A minibinder against a gammaproteobacterial chitinase

The target is a chitinase from Gammaproteobacteria, possibly only one domain of the full protein. Chitinases hydrolyse the polysaccharide chitin.

Target sequence: MLKLNALQLAISVGIAAASGAAYADSSKMVNPEAGVVVGYWHNWCDGAGYKGGNAPCVTLEEVDPMYNVVNVSFMKVFDVAEGRIPTFRLDPAIGLSEQQFIDQIGELNKQGRSVLIALGGADAHVELKAGDERAFADEIIRVTDRYGFDGLDIDLEQAAVTAADNQTVIPAALRMVKDHYQAQGKNFLT

The site is built around a target strand running from V36 to H42, with loops and acidic residues nearby. The binder is a 64-residue miniprotein.

Starting design: MIEITIDGRTFIIDPDKSSSSNFVRVKVKIRPGSKVRVSRVDDDGNRVRVKYVERDGFLHVSII

The predicted pose of the binder on its target:
Amino acid sequence: MLKLNALQLAISVGIAAASGAAYADSSKMVNPEAGVVVGYWHNWCDGAGYKGGNAPCVTLEEVDPMYNVVNVSFMKVFDVAEGRIPTFRLDPAIGLSEQQFIDQIGELNKQGRSVLIALGGADAHVELKAGDERAFADEIIRVTDRYGFDGLDIDLEQAAVTAADNQTVIPAALRMVKDHYQAQGKNFLT
Amino acid sequence: MIEITIDGRTFIIDPDKSSSSNFVRVKVKIRPGSKVRVSRVDDDGNRVRVKYVERDGFLHVSII
């Protein structure tokens, strides 16, 4: 008569990493022989799809495993009337709850894949001003902690690239963010 | 299918399983002087157009 005791003894190894901090490091890329392959995941599916047809909604779990870095598009200013600090909002059209989205990021991390929030995109309206450094750093930290992002990628275009204060405020804010996570023993990717 | 060869190593991107929507935008880390080949073939085996550029240590590939 075999008991489940033998199987319970096998679990003494302990699976301690179930709720680990977001630990993303480019040196841990899946299939390093292929190099770093970054794919952009679009937080929309509004009919502006491939070749101008209906866009299929793609979830994070459906992103091809070849992409060892996934950039979530985008952190931006959704409504200038609400202020100039960029933020991230999961689009309801994707069909994921916030918890489902969080869980999918965690699953990609378990596969050794990094998930970054991307600042920018076309017409992102990012025009930060001197003095915005802390407020922007705080918002990056908030969305990172909320969703489990592993870092931030800059994908600014045209006018946002040339906005004078962006070139000083963004690096200063990112320094604050990196210092914040380093104090917790975490590596915030950029 | 998009086939990318960098310095003799080949990997395949399936645009139907890519990150999303109207443009597959990817970047692949490369070294100065890397030998790069990019091609795209449709389901019938015909070559189709793909755009790519080398910038800032990456190969940037966009599907039109």
């Amino acid at each position: 008569m075999l008991k489940l005791n033998a199987l319970q003894l096998a679990i003494s190894v302990g699976i301690a990493a179930a709720s680990g901090a977001a630990y993303a490091d480019s040196s841990k890329m899946v299939n390093p022989e292929a190099g770093v392959v970054v794919g952009y995941w679009h937080n929309w599916c509004d009919g502006a799809g491939y070749k101008g047809g209906n866009a299929p909604c793609v979830t994070l779990e459906e992103v091809d495993p070849m992409y060892n870095v996934v950039n979530v598009s985008f952190m931006k200013v959704f409504d200038v009337a609400e202020g100039r600090i960029p933020t991230f909002r999961l689009d309801p059209a994707i069909g994921l709850s916030e918890q489902q989205f969080i869980d999918q990021i965690g699953e990609l991390n378990k596969q050794g894949r990094s998930v970054l929030i991307a600042l920018g995109g076309a017409d992102a309206h990012v025009e930060l001003k001197a003095g915005d450094e802390r407020a922007f750093a705080d918002e990056i930290i908030r969305v990172t902690d909320r969703y489990g992002f592993d870092g931030l990628d800059i994908d600014l275009e045209q006018a946002a690239v040339t906005a004078a204060d962006n070139q000083t405020v963004i690096p200063a804010a990112l320094r604050m963010v990196k210092d914040h996570y380093q104090a917790q023993g975490k590596n915030f990717l950029t | 299918m998009i086939e990318i060869t960098i310095d003799g190593r080949t990997f395949i991107i399936d645009p139907d399983k890519s990150s999303s929507s109207n443009f597959v935008r990817v970047k692949v880390k490369i070294r100065p002087g890397s030998k790069v080949r990019v091609s795209r073939v449709d389901d019938d085996g015909n070559r189709v157009r793909v755009k790519y550029v080398e910038r800032d240590g990456f190969l940037h590939v966009s599907i039109i």

At the start, the binder's third strand lies along the target strand, with binder R25, K27 and K29 making backbone hydrogen bonds to target Y40, V38 and V36, respectively. R25 also forms salt bridges with target D155 and E157, and K27 with target D153. Binder F11 and V28 pack against target V37, binder V26 against target Y67, and the binder's C-terminus against target Y50.

Every structure and every effect on binding described here is computed, and none has been measured. Each step applies its mutations, always in the binder, to the best design so far and is compared with that design.

Step 1. With F11Y, S20N and R25P, the binder is predicted to bind worse, and the starting design is kept. The variant cannot be placed reliably on the target, so only the old contacts can guide an explanation. Binder F11 lies against target V37 and M66, while binder S20 only grazes target V58. R25 is the likeliest source of trouble: proline has no backbone NH for pairing with target Y40 and no charge for target D155 and E157. The mutations come together, however, so this is an inference.

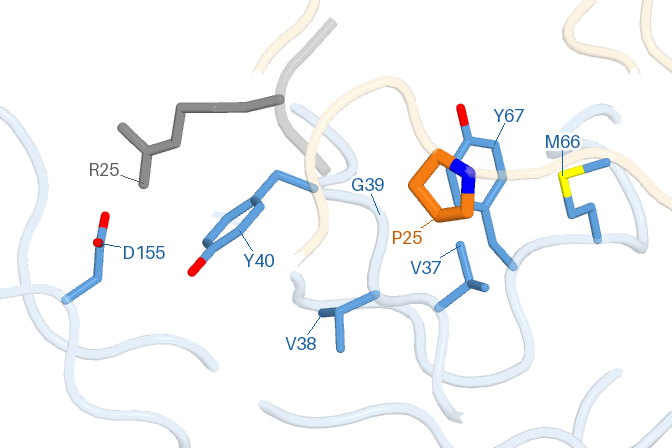
R25P, with the variant laid onto the earlier pose near target Y40 and D155; in the close-ups the old side chain is gray, the new one orange and target residues blue. Only one of the repeated predictions is pictured each time, with dashes for its possible hydrogen bonds; the text goes by what most predictions agree on, which may be fewer bonds.

Step 2. D14S, S21D and R25P also give a design predicted to bind worse, so the start stands. Again no dependable pose emerges. The binder's loop residues have little to lose, since D14 has no lasting contact and S21 only brushes target A55. The mutation shared with step 1 is R25P, which strengthens the suspicion that proline does not suit a strand that pairs with the target.

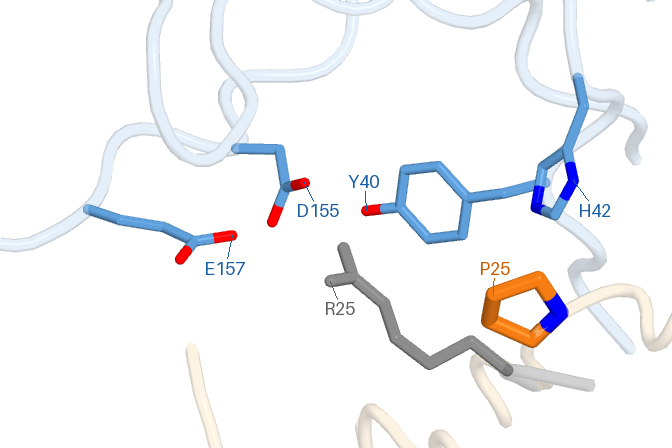
R25P beside target Y40, H42, D155 and E157.

Step 3. N22Q alone is predicted to leave binding about the same and is not adopted. Binder N22 sits in the loop before the third strand and makes only glancing contact with target H42 and W44. Lengthening a lightly engaged amide plausibly costs little, though the variant's pose is too uncertain to say what glutamine does.

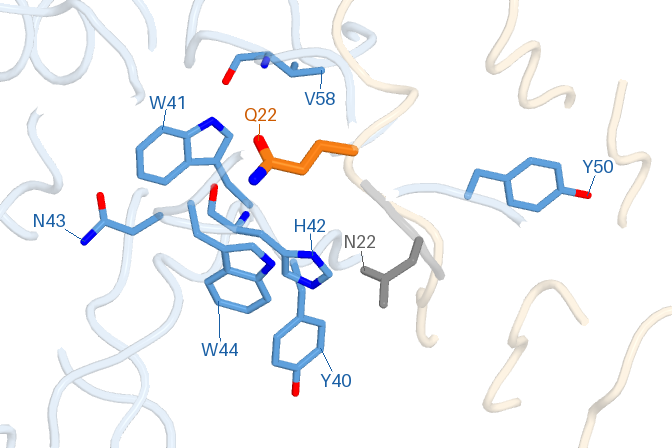
N22Q, with the variant laid onto the earlier pose, near target W41, H42, W44 and V58.

Step 4. The single mutation S20H is predicted to bind far better, and it becomes the best design so far. Where serine hardly reached target V58, histidine hydrogen-bonds to target D64 and Y67 and packs against D64, M66 and Y67. Its ring offers both a flat surface and polar nitrogens, which suits this mix of acidic and nonpolar surface. Next door, binder S19 gains backbone pairing with target D64, while binder I64 gives up its hydrogen bond to target Y50. The likely benefit is a newly anchored loop beside the paired strand.

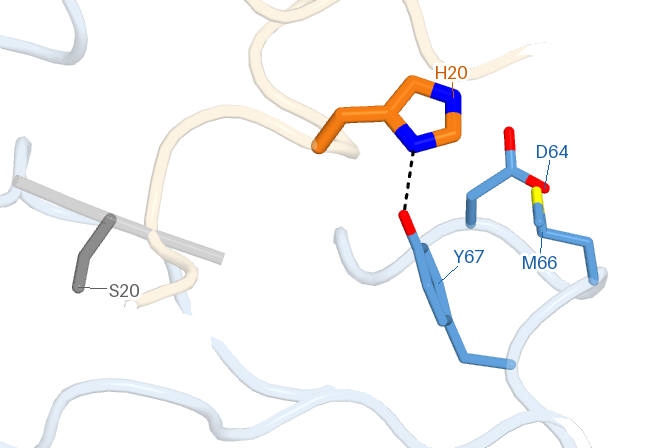
S20H, with the old binder laid onto the new pose, beside target D64, M66 and Y67.

Step 5. Combining I13A, S21T and F58Y makes the binder bind worse in the prediction, and the S20H design remains. Binder residue 13, in the second strand, loses a faint contact with target M66 and keeps one with Y67. Binder T21 rests on target P56 as serine did, and binder Y58, in the seventh strand, packs on target V36 more than phenylalanine did. These small changes do not explain the result. Trimming isoleucine to alanine might weaken the binder's own packing, but that is conjecture.

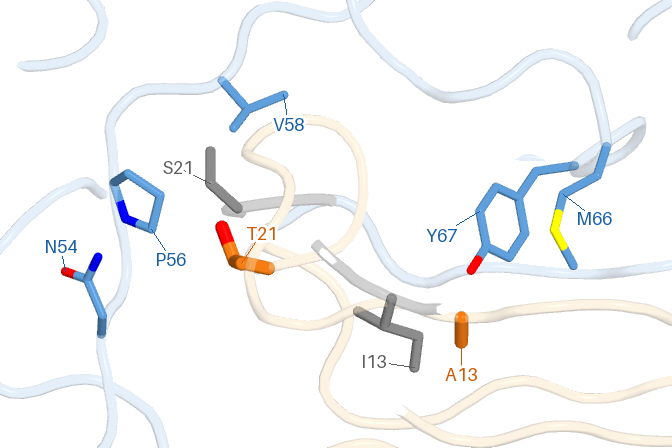
S21T and I13A, with target P56, V58, M66 and Y67.

Step 6. S21T, N22Q and G33D are predicted to bind worse and are dropped. In the S20H design, binder N22 is well engaged, hydrogen-bonding to the backbone of target H42 and P56 and packing on H42 and V58. Glutamine loses the side-chain bond to the H42 backbone and trades V58 for target A55. Binder T21 loses contact with target P56, and loop position 33 of the binder has no steady contact either way. A looser fit of the loop at 21 and 22 is a reasonable reading, without singling out either mutation.

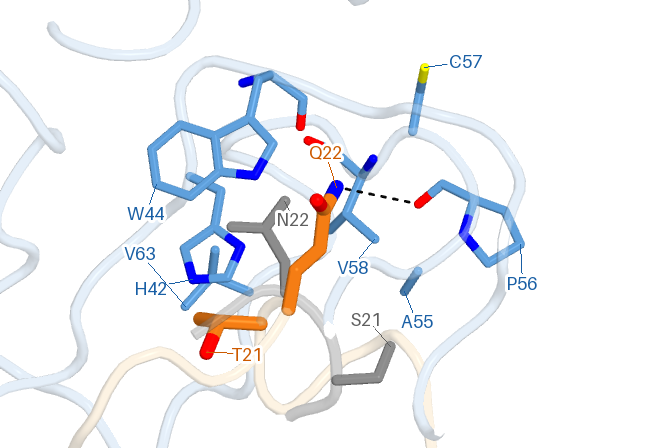
N22Q and S21T, with the old binder laid onto the new pose, near target H42, A55, P56 and V58.

Step 7. The variant carrying D16P, S19Y and N22D is predicted to bind far worse and is set aside. It has no trustworthy pose. All these positions are in a binder loop: D16 skims target Y50 and K51, S19 pairs with target D64, and N22 bonds to target backbone. Aspartate lacks the amide NH2 with which asparagine donates hydrogen bonds, tyrosine may crowd position 19, and proline restricts the backbone. Any of these could contribute.

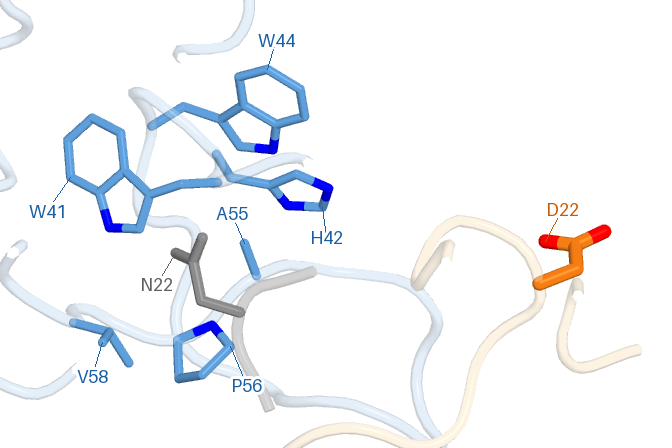
N22D, with the variant laid onto the earlier pose, among target W41, H42, P56 and V58.

Step 8. R9K, V24T and K27Y together are predicted to bind far worse, leaving the S20H design in place. The variant's position on the target is unresolved. Beforehand, binder R9 touches target A34, binder V24 packs on target H42, and binder K27 lies over target V38 and Y40 while forming a salt bridge with D153. K27Y is the most drastic change, replacing that charge with a rigid ring in the paired strand, but it is not tested alone.

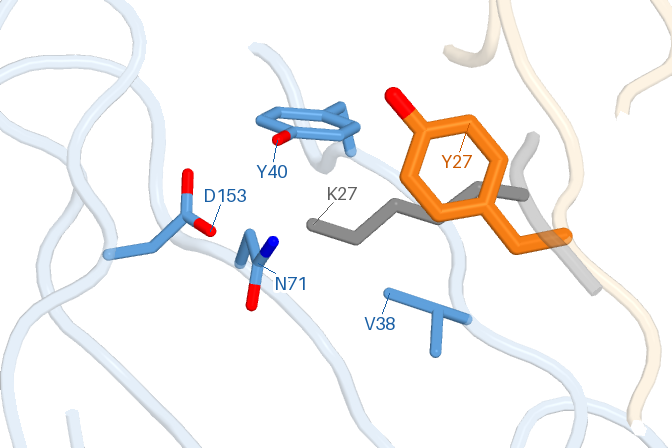
K27Y next to target V38, Y40, N71 and D153.

Step 9. On its own, H20N is predicted to bind worse, so histidine stays. Asparagine keeps none of the ring's hydrogen bonds or packing with target D64, M66 and Y67. The pose shifts, and binder S19 and K27 lose their packing on target D64 and Y40, respectively. Hydrogen-bonding ability alone seems insufficient here; the reach and surface of histidine probably matter too.

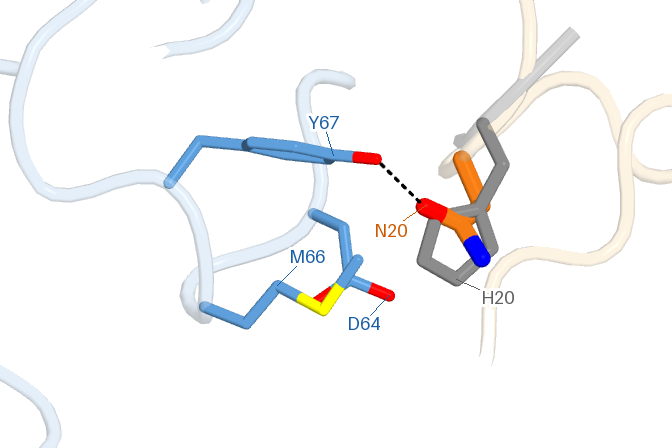
H20N with target D64, M66 and Y67.

Step 10. N22Q, now alone in the S20H design, is predicted to bind worse and is not kept. Glutamine still bonds to the backbone of target H42 and adds packing on target W41. However, the bond to target P56 disappears, as does the one from the binder's own backbone to H42. The same mutation was neutral in step 3, which suggests that side-chain length starts to matter once this loop is seated against the target.

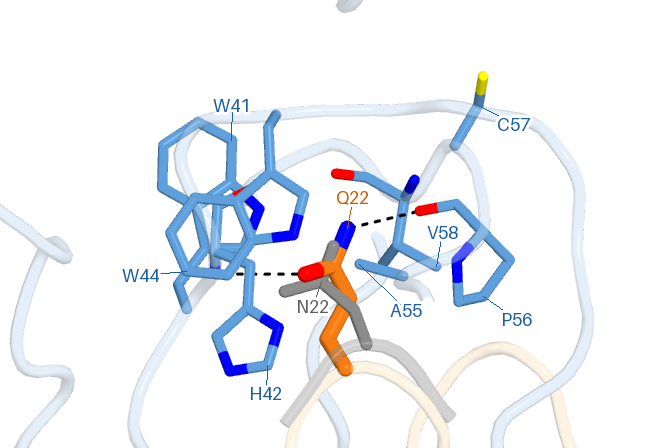
N22Q among target W41, H42, P56 and V58.

Step 11. With S18R, F23I and V24H, the design is predicted to bind far better, and all three mutations are carried forward. Binder S18 only skirted target V58, whereas arginine packs on it, bonds to the backbone of target C57 and forms a salt bridge with target E62. Binder I23 keeps phenylalanine's contacts with target G39, W41, V63 and Y67 but not Y40. In the third strand, binder H24 retains packing on target H42 and adds backbone pairing and packing with Y40, plus a hydrogen bond to target S73. Binder R9 also meets target E33. The new charge pair and longer strand pairing are plausible causes, though their shares cannot be separated.

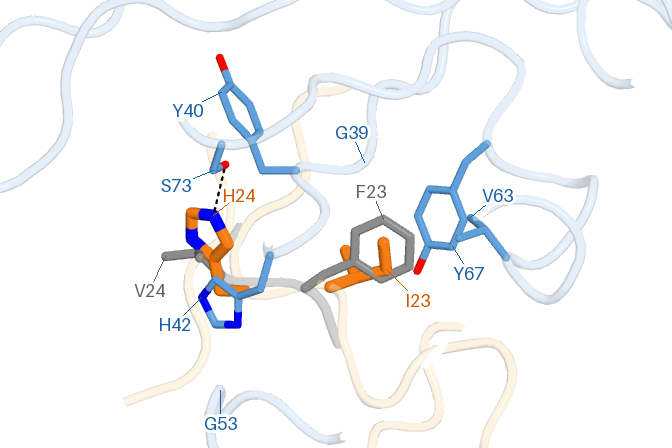
F23I and V24H, with target G39, Y40, H42, V63, Y67 and S73.

Step 12. H20F, N22F and R25Y yield a binder predicted to bind far worse, and the step 11 design holds. No reliable pose is found. Each mutation puts an aromatic ring in place of a polar group in use: binder H20 bonds to target D64 and Y67, N22 to the backbone of target H42 and P56, and R25 pairs its charge with target D155. Added bulk probably cannot replace these specific interactions.

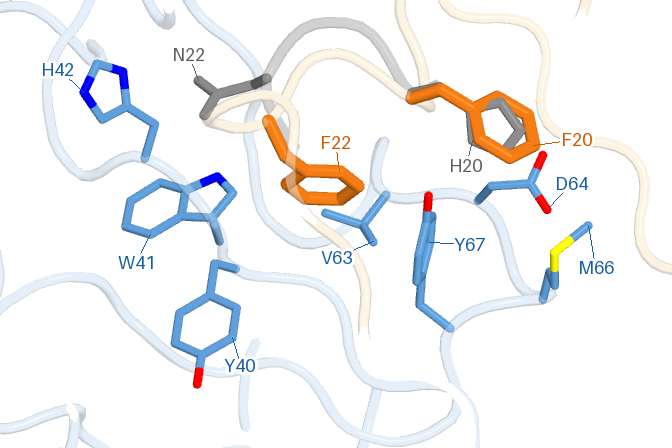
N22F and H20F near target W41, H42, D64, M66 and Y67.

Step 13. R9Q, I12V and H20W are predicted to bind far worse and are discarded. Binder W20 preserves packing on target D64, M66 and Y67 and the hydrogen bond to D64, but loses the bond to Y67. In the binder's second strand, Q9 lets go of target E33 and V12 loses a marginal contact with target M66. Binder H24 gains a bond to the backbone of target Y40. The losses look modest for so large a drop, and the contacts explain it only in part.

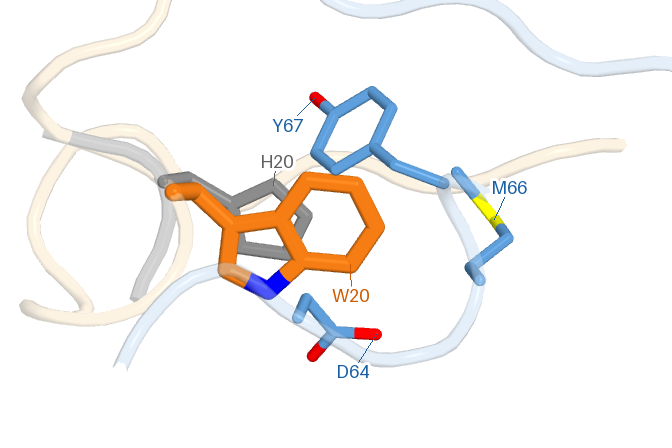
H20W against target D64, M66 and Y67.

Step 14. A design with H20Y, S21E and I64L is likewise predicted to bind far worse, so the best design so far is unchanged. Binder Y20 holds no steady contact. Binder S19 loses its hydrogen bonds to target D64, though it gains packing on V63, and binder R9 loses its bond to target E33. Binder E21 packs on target P56, and binder L64 just reaches target Y50. Losing the anchor around D64 is the most plausible cause, although H20Y is not isolated.

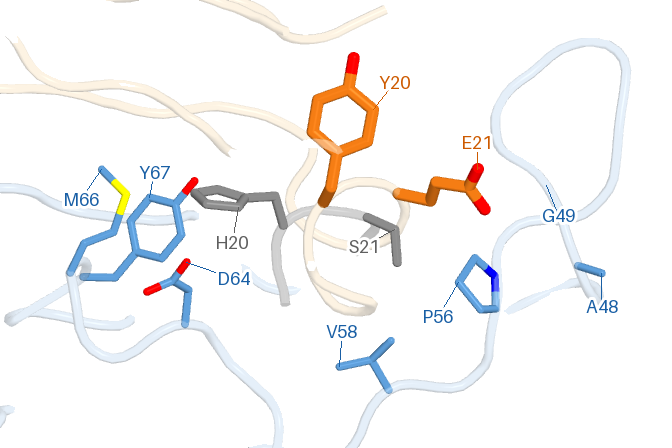
H20Y and S21E, with target P56, V58, D64, M66 and Y67.

Step 15. F11Y, S19P and V28I give a design predicted to bind better, which becomes the best design so far. Binder Y11 adds target M66 to its packing on V37, and binder I28 covers V37 as valine did. Binder P19 loses serine's side-chain bond to target D64 but keeps the backbone pairing, presumably through its carbonyl, and may stiffen the loop. Elsewhere, binder I13 settles on target M66 and binder R18 on target P56. Binder S21 takes over the bond to P56 from N22, and binder R9 leaves target E33. No single mutation can be credited, but F11Y is evidently tolerated here, which fits R25P being the problem in step 1.

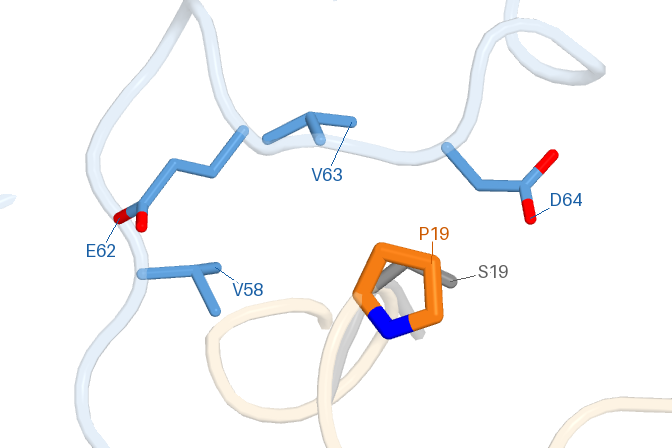
S19P beside target V58, E62, V63 and D64.

Step 16. With D16G, R25Q and D43E, the binder is predicted to bind worse, and the mutations are not retained. Binder Q25 keeps the backbone pairing and packing with target Y40, but the salt bridge to target D155 becomes a neutral hydrogen bond. Binder G16 loses packing on target Y50, and binder E43 loses a slight contact with target K51. The pose shifts: binder H24 reaches Y50, while binder I13 leaves target M66 and binder R18 no longer packs on target P56 and V58. The lost charge and a more flexible loop may both contribute.

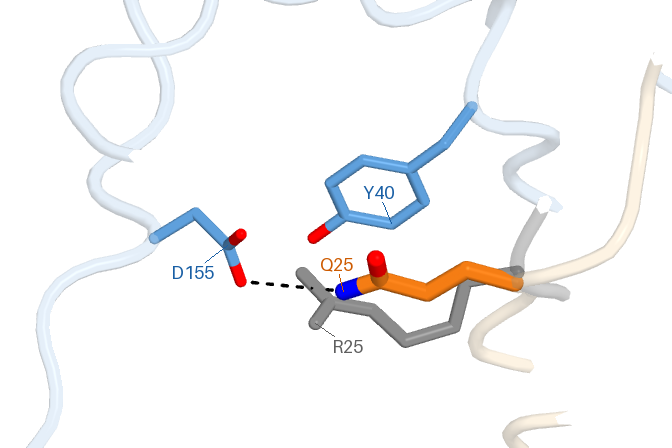
R25Q with target Y40 and D155.

The best design overall is that of step 15, carrying F11Y, S18R, S19P, S20H, F23I, V24H and V28I. It is predicted to bind far better than the start, and its interface is modelled with confidence.

Final design: MIEITIDGRTYIIDPDKRPHSNIHRVKIKIRPGSKVRVSRVDDDGNRVRVKYVERDGFLHVSII

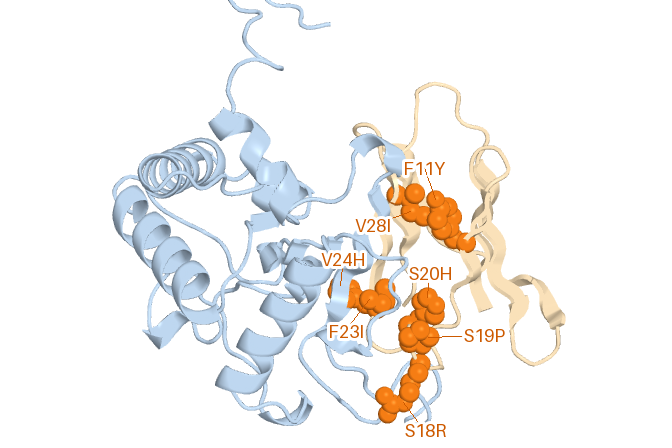
The final complex, with the target pale blue, the binder pale orange and the side chains that differ from the start as orange spheres.

The predictions favor a binder that pairs a strand with target V36, V38 and Y40, through binder positions 24, 25, 27 and 29. Along that strand, the favored design has R25 and K27 facing target D155 and D153, and H24 reaching target S73. Hydrophobic or aromatic side chains at binder 11, 13, 23, 26 and 28 cover target V37, W41, M66 and Y67.

They also favor an anchored loop just before the strand. The clearest evidence, from single mutations, is for histidine at binder 20, against target D64, M66 and Y67, and for asparagine at binder 22, against the backbone around target H42. Arginine at binder 18, facing target E62, and proline at binder 19 have support only in combination with other changes.

The predictions disfavor shrinking H20 to asparagine or serine, and lengthening N22 once the loop is seated. On evidence from grouped mutations, they also argue against other aromatic rings at 20, aspartate or phenylalanine at 22, proline at 25, and removing the positive charge at 25 or 27.